Student: A proline, the first of two in a row, stands out in a loop of the antibiotic biosynthesis monooxygenase from Stackebrandtia albiflava. How does this 94-residue minibinder meet it?

The target: MSVVTITRFHSDAASEELVARHTALVEATRAVNPGLASTWLGRASDDAWVGVWRWEDAAALDAARRNPPAEAPAVFGLATTTPTVEEVTITDLR

The starting binder: MEESEEEREFKRLILFIIWVLNGILVTLGAKNLPKVDFGGDDAALTEEEFQIAAKIARYLFGNEKRRRRLIRNRKRVIRILKKIVEFLQSLLNQ

Predicted complex (target, then binder):
């Protein structure tokens, strides 16, 4: 079953810088983890951001946690709040 | 080759520190950083470890004064941190 991670944080960084660092993180993750299927980064409000990453299965997510890229802390450096992470198992995907 | 639990825990701590330092280095624009692989079947990065790394990154880069100081001195900081990472890697080879 696919798994989605939902990461929420606040940031006052320029949107372009956040997008660039998120892009670098996605590319670094995909380079070593083909199980990362889809990624979205969106703005929920003025400084509230949501990252949504779909993994092909729980094993892919677990592998990413064993081989974390250095780009992950680089994104966190732009956050003004501690990110929260939710894991959602997808039971219906169309 | 035999690896005690104490040796494995020490190596994991060193790898975690390298990963955090690599995150700082990437944020400052450094390239050609060593990859971190925690390895093992129980080696996935825990939520607690993830939150510690996020707090460190936020402390250094979430504060405007500290962020500007690090960026202003980025060449020196990169040089010093890379030497620290190189030293830590040498500990993994003992």

Tutor: All structures and binding effects here come from computational prediction, not from experiments. That proline is the target's Pro68, and the binder's Trp19, Phe38 and Leu45 gather around it. Trp19, on helix 1, also hydrogen-bonds to the target backbone at Pro68 and Pro69. The binder's loop follows target residues Arg65 to Asn67, while helix 2 reaches Phe76, Gly77 and the stretch beyond.

Student: Which binds more strongly, G23F+T27H+L45K or the starting design?

Tutor: The start is predicted to. Binder Gly23 and Thr27, on helix 1, only graze the target, while Leu45 lies against target Arg65 and Pro68. The variant has no reliable placement, so no single substitution can be blamed.

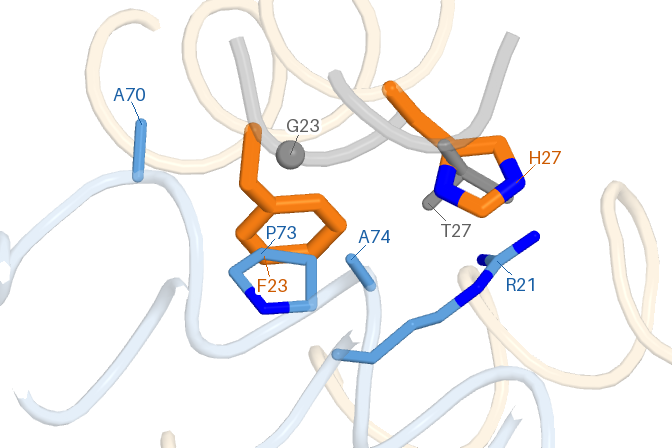
G23F+T27H near target Arg21, Ala70, Pro73 and Ala74, with old side chains gray, new ones orange and target residues blue. Only one of the repeated predictions is pictured each time, with dashes for its possible hydrogen bonds; the description keeps to bonds found in a majority of the models.

Student: Would you expect G23L alone to help the binder engage?

Tutor: No, it is predicted to hinder engagement. Binder Gly23 faces target Ala70, Pro73 and Ala74, and with leucine no convincing complex emerges. Glycine has no side chain, which probably lets the helix approach closely.

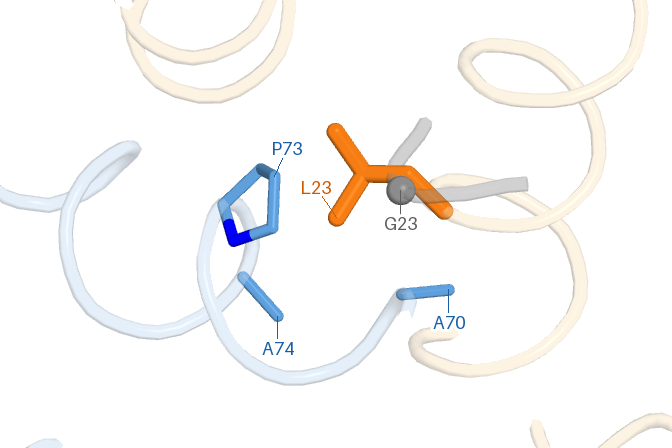
G23L beside target Ala70, Pro73 and Ala74.

Student: With W19I+G23V, would the complex be more or less stable?

Tutor: Less stable, by prediction, with its arrangement uncertain. Isoleucine lacks the ring NH that binder Trp19 offers the target backbone, and valine adds bulk near target Pro73. Either could be responsible.

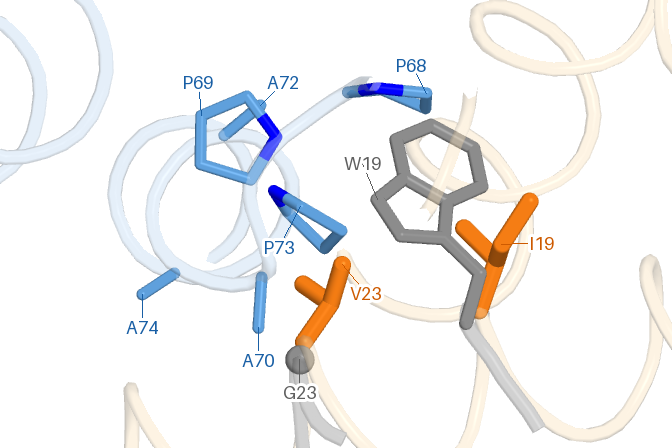
W19I+G23V laid onto the earlier pose, near target Pro68, Pro69, Ala70 and Pro73.

Student: How does V36F+A44Q+A57K rank against the running best?

Tutor: The running best, still the start, is predicted to bind more strongly. Binder Val36 and Ala44 skim the region around target Arg66, and Ala57 skims target Pro73 and Gly77. All three grow, so crowding is possible, but the variant cannot be placed well enough to tell.

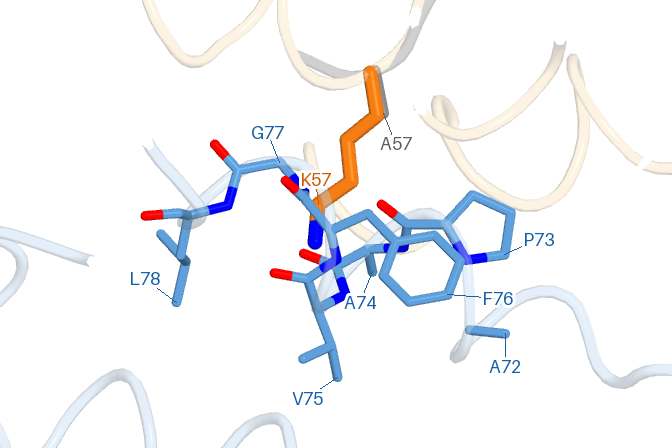
A57K laid onto the earlier pose, near target Pro73, Phe76 and Gly77.

Student: Should K35R+D37S help engagement?

Tutor: Yes, it is expected to help, and it becomes the running best. In the binder's loop, Lys35 hardly reaches target Val32, whereas arginine rests against it and hydrogen-bonds to the backbone of target Asn67. Ser37 bonds to Asn67 as aspartate does. Arginine's broad, hydrogen-donating tip may suit this spot, though the two substitutions come together.

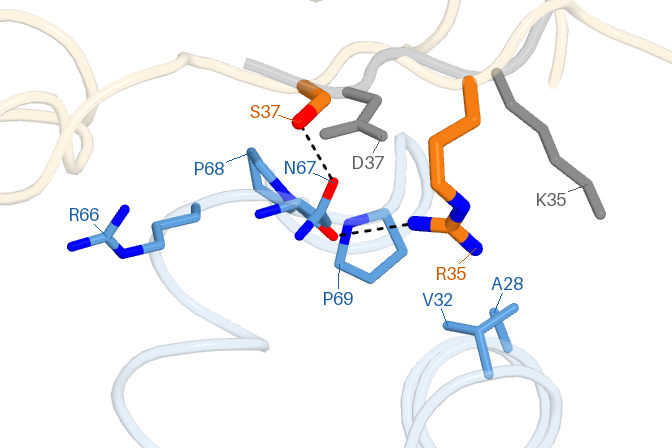
K35R+D37S with target Val32, Arg66, Asn67 and Pro68.

Student: If N22L+T27F+F61E goes in, what happens to stability?

Tutor: Predicted stability falls sharply. Binder Asn22 and Thr27 lightly touch target Ala70 and Ala74, respectively, and Phe61 has no consistent partner in the running best. The variant finds no dependable position, and those sparse contacts don't explain so large a loss.

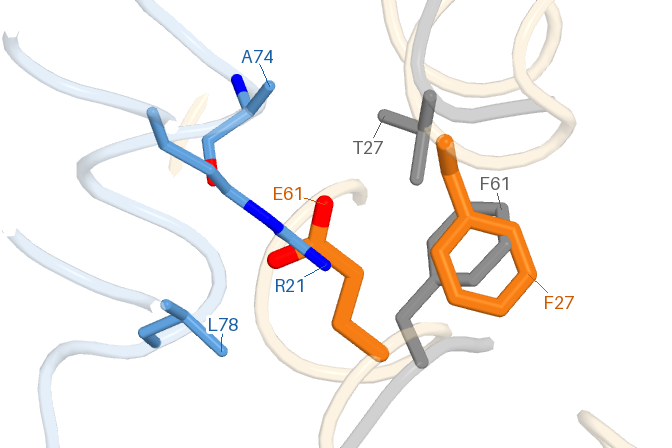
T27F+F61E laid onto the earlier pose, near target Arg21, Ala74 and Leu78.

Student: Which binds more strongly, R35T or the running best?

Tutor: Neither; they are predicted to be about equivalent, so Arg35 stays. Threonine gives up target Val32 and Asn67, while binder Phe38 and Phe50 gain packing elsewhere. Either those gains compensate, or arginine's contacts matter less than they seem to.

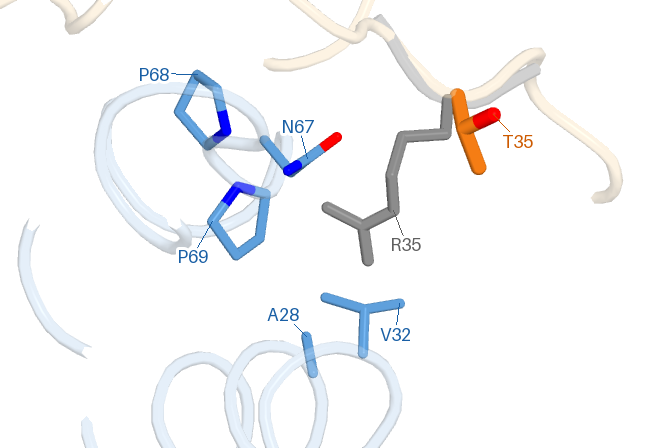
R35T near target Val32 and Asn67.

Student: Would you expect Q51Y to help?

Tutor: No, modelled engagement seems unaffected, and it is not kept. On binder helix 2, glutamine and tyrosine both lean on target Thr82, so the ring apparently adds little.

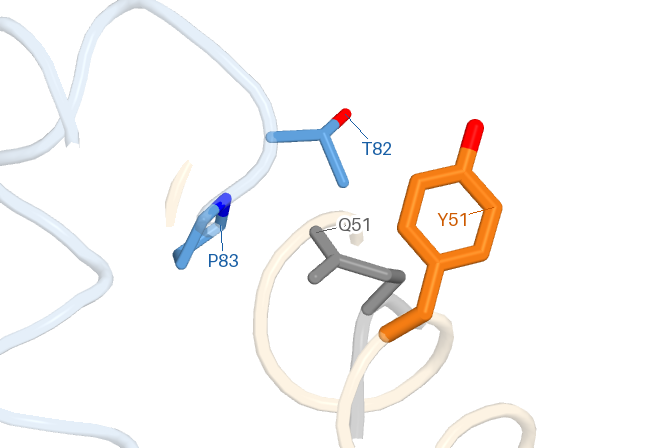
Q51Y beside target Thr82 and Pro83.

Student: Would F38I make the complex more or less stable?

Tutor: Less stable, in the prediction. Binder Phe38 covers target Pro68 and pairs backbone to backbone with target Arg66, whereas isoleucine only brushes them. A flat aromatic face fits well against a proline ring, and that fit may also position the loop for its hydrogen bond.

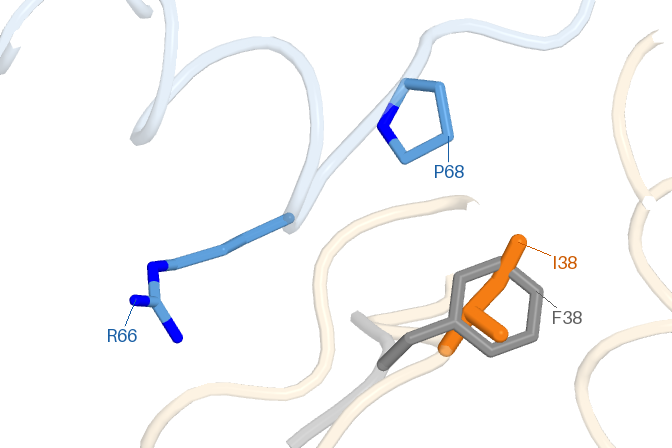
F38I beside target Arg66 and Pro68.

Student: How does N22F+L45K+R58Y rank against the running best?

Tutor: The running best is predicted to bind far more strongly. There, binder Leu45 touches target Pro68, and binder Arg58 lies along target Gly77 and Ala79, bonding to the latter's backbone. The variant has no trustworthy pose. A charge beside the proline or the loss of arginine could hurt, but neither is separated from N22F.

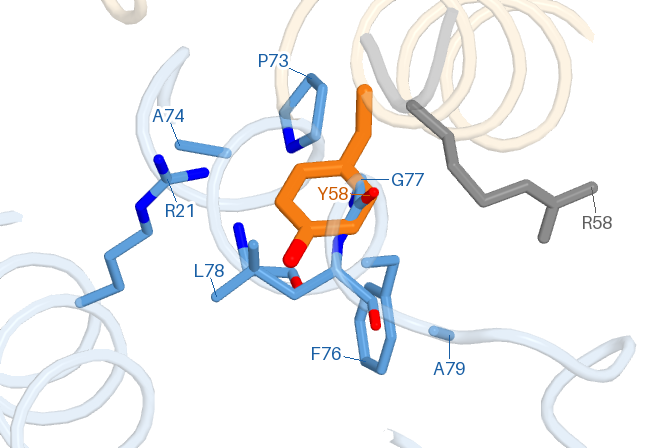
R58Y laid onto the earlier pose, near target Phe76, Gly77 and Ala79.

Student: Is A57N likely to help the binder engage?

Tutor: Yes, it is predicted to help, and it joins the running best. On helix 2, alanine scarcely reaches target Pro73 and Gly77, while asparagine settles against both. Binder Phe38 also gains packing with target Arg66. The slightly longer side chain seems to fill a gap, with no new hydrogen bond apparent.

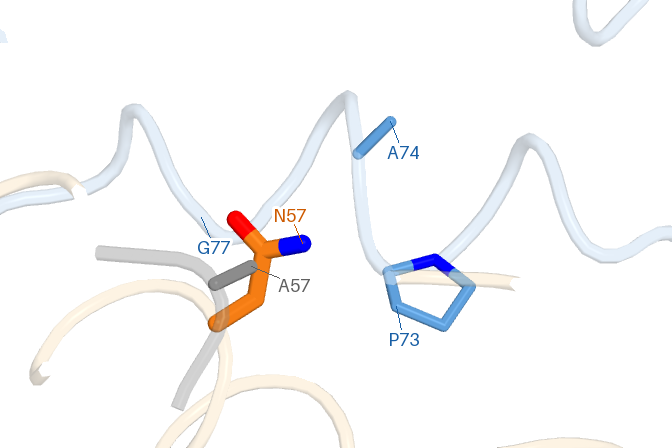
A57N with target Pro73, Ala74 and Gly77.

Student: With A44P, is the complex more or less stable?

Tutor: More stable, as modelled, so it is carried forward. Alanine contacts target Arg65, proline contacts both Arg65 and Arg66, and the backbone of binder Asp42 gains a hydrogen bond to Arg66. Proline restricts backbone motion and may hold the loop in a suitable shape.

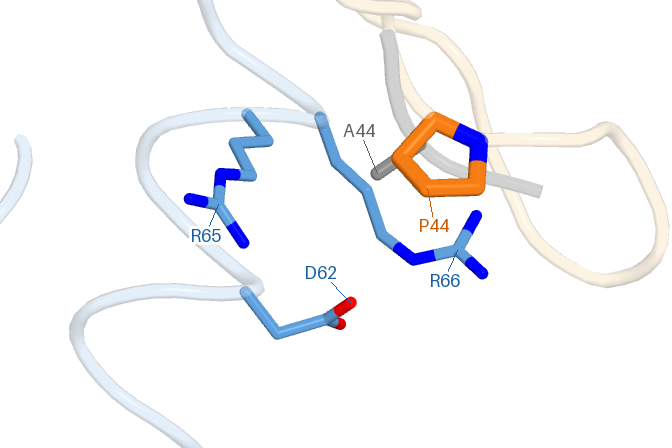
A44P with target Asp62, Arg65 and Arg66.

Student: Which is the stronger binder, Q51M or the running best?

Tutor: Neither, by prediction, so glutamine stays. Methionine keeps the contact with target Thr82 and trades a hydrogen bond to the backbone of Pro83 for packing against that residue, apparently an even exchange.

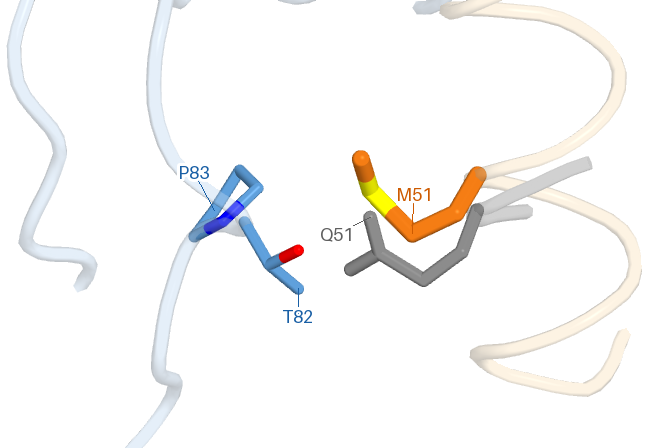
Q51M beside target Thr82 and Pro83.

Student: Would you expect G23S+G40E+A53M to help?

Tutor: No, it is predicted to hinder engagement severely. Binder Ser23 now presses on target Pro73, Met53 touches that proline as alanine does, and position 40 remains marginal. Despite a new bond to target Thr82, the binder loses a Phe38 hydrogen bond and packing by Gln51 and Ala54. Extra bulk over Pro73 may shift the whole binder.

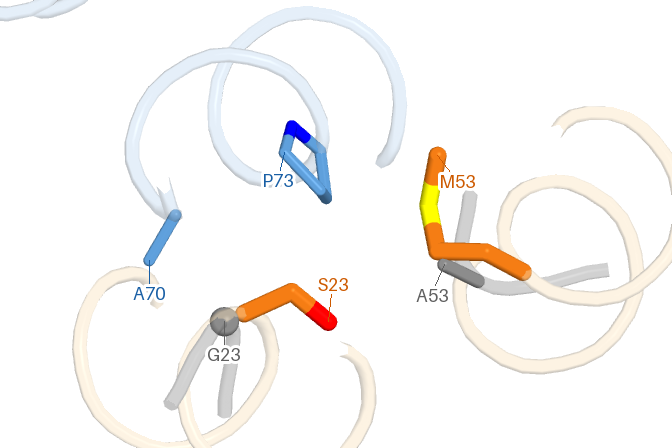
G23S+A53M near target Ala70 and Pro73.

Student: What would R8K+W19I+G23S do to stability?

Tutor: The complex is predicted to be much less stable, with no clear docking arrangement. Binder Arg8 makes no lasting contact, so suspicion falls on losing Trp19, which spans target Pro68, Pro69 and Pro73, and on enlarging binder Gly23.

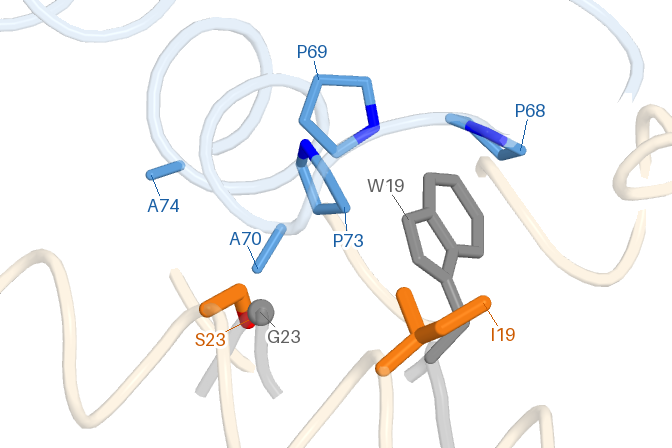
W19I+G23S near target Pro68, Pro69, Ala70 and Pro73.

Student: How does G40E+D42E+Q51L rank against the running best?

Tutor: The variant is predicted to bind more strongly and takes its place. Binder Glu40 only grazes target Arg66, Glu42 keeps the backbone's bond to it, and Leu51 retains target Thr82 but drops the bond to Pro83. Binder Phe38 loses one hydrogen bond to Arg66, though their backbones stay paired. These contacts don't explain the gain; added negative charge near the target's arginines might contribute.

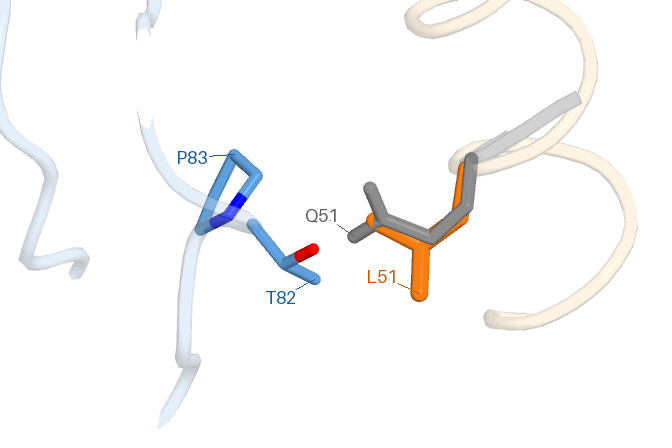
Q51L beside target Thr82 and Pro83.

Student: Would G23S by itself help engagement?

Tutor: No, predicted engagement is far worse. Serine meets target Ala70 and Pro73, and some new contacts form elsewhere. However, binder Trp19 loses its bond to target Pro69, binder Val26 leaves Ala70, and binder Ser37 loses its bond to target Asn67. Even a small side chain here seems to push other residues out of position.

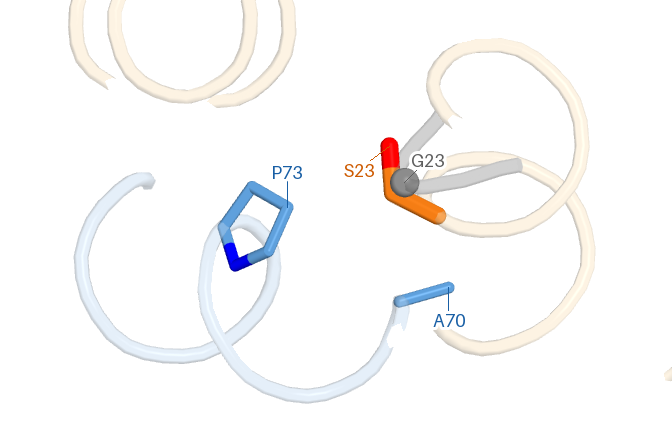
G23S beside target Ala70 and Pro73.

Student: Which design comes out best overall?

Tutor: The one carrying K35R+D37S+G40E+D42E+A44P+Q51L+A57N, which is predicted to bind far better than the start, with a confidently modelled interface.

Its sequence: MEESEEEREFKRLILFIIWVLNGILVTLGAKNLPRVSFGEDEAPLTEEEFLIAAKINRYLFGNEKRRRRLIRNRKRVIRILKKIVEFLQSLLNQ

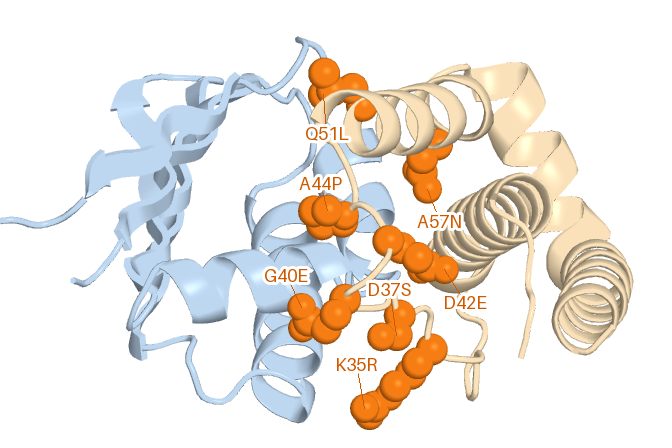
The whole final complex, with the target pale blue, the binder pale orange and side chains that differ from the start as orange spheres.

Student: So what does this target want from a binder?

Tutor: The predictions favor aromatic rings against its prolines and hydrogen bonds to its exposed backbone. Binder Trp19 and Phe38 provide both, with Leu45 completing the nonpolar cover of target Pro68, although only Phe38 is changed in isolation. On helix 1, they favor glycine at position 23, opposite target Ala70 and Pro73.

In the binder's loop, they favor Pro44 against target Arg65 and Arg66, a small hydrogen-bonding residue at 37 for target Asn67, and possibly acidic residues nearby. Position 35 accepts arginine or threonine. On helix 2, asparagine at 57 suits target Pro73 and Gly77, while position 51 tolerates varied side chains over target Thr82.

They disfavor replacing the binder's Phe38 ring with isoleucine and, less certainly, removing Trp19 or putting lysine at 45. Above all, they disfavor adding a side chain at 23, where even serine makes new contacts yet greatly weakens predicted binding.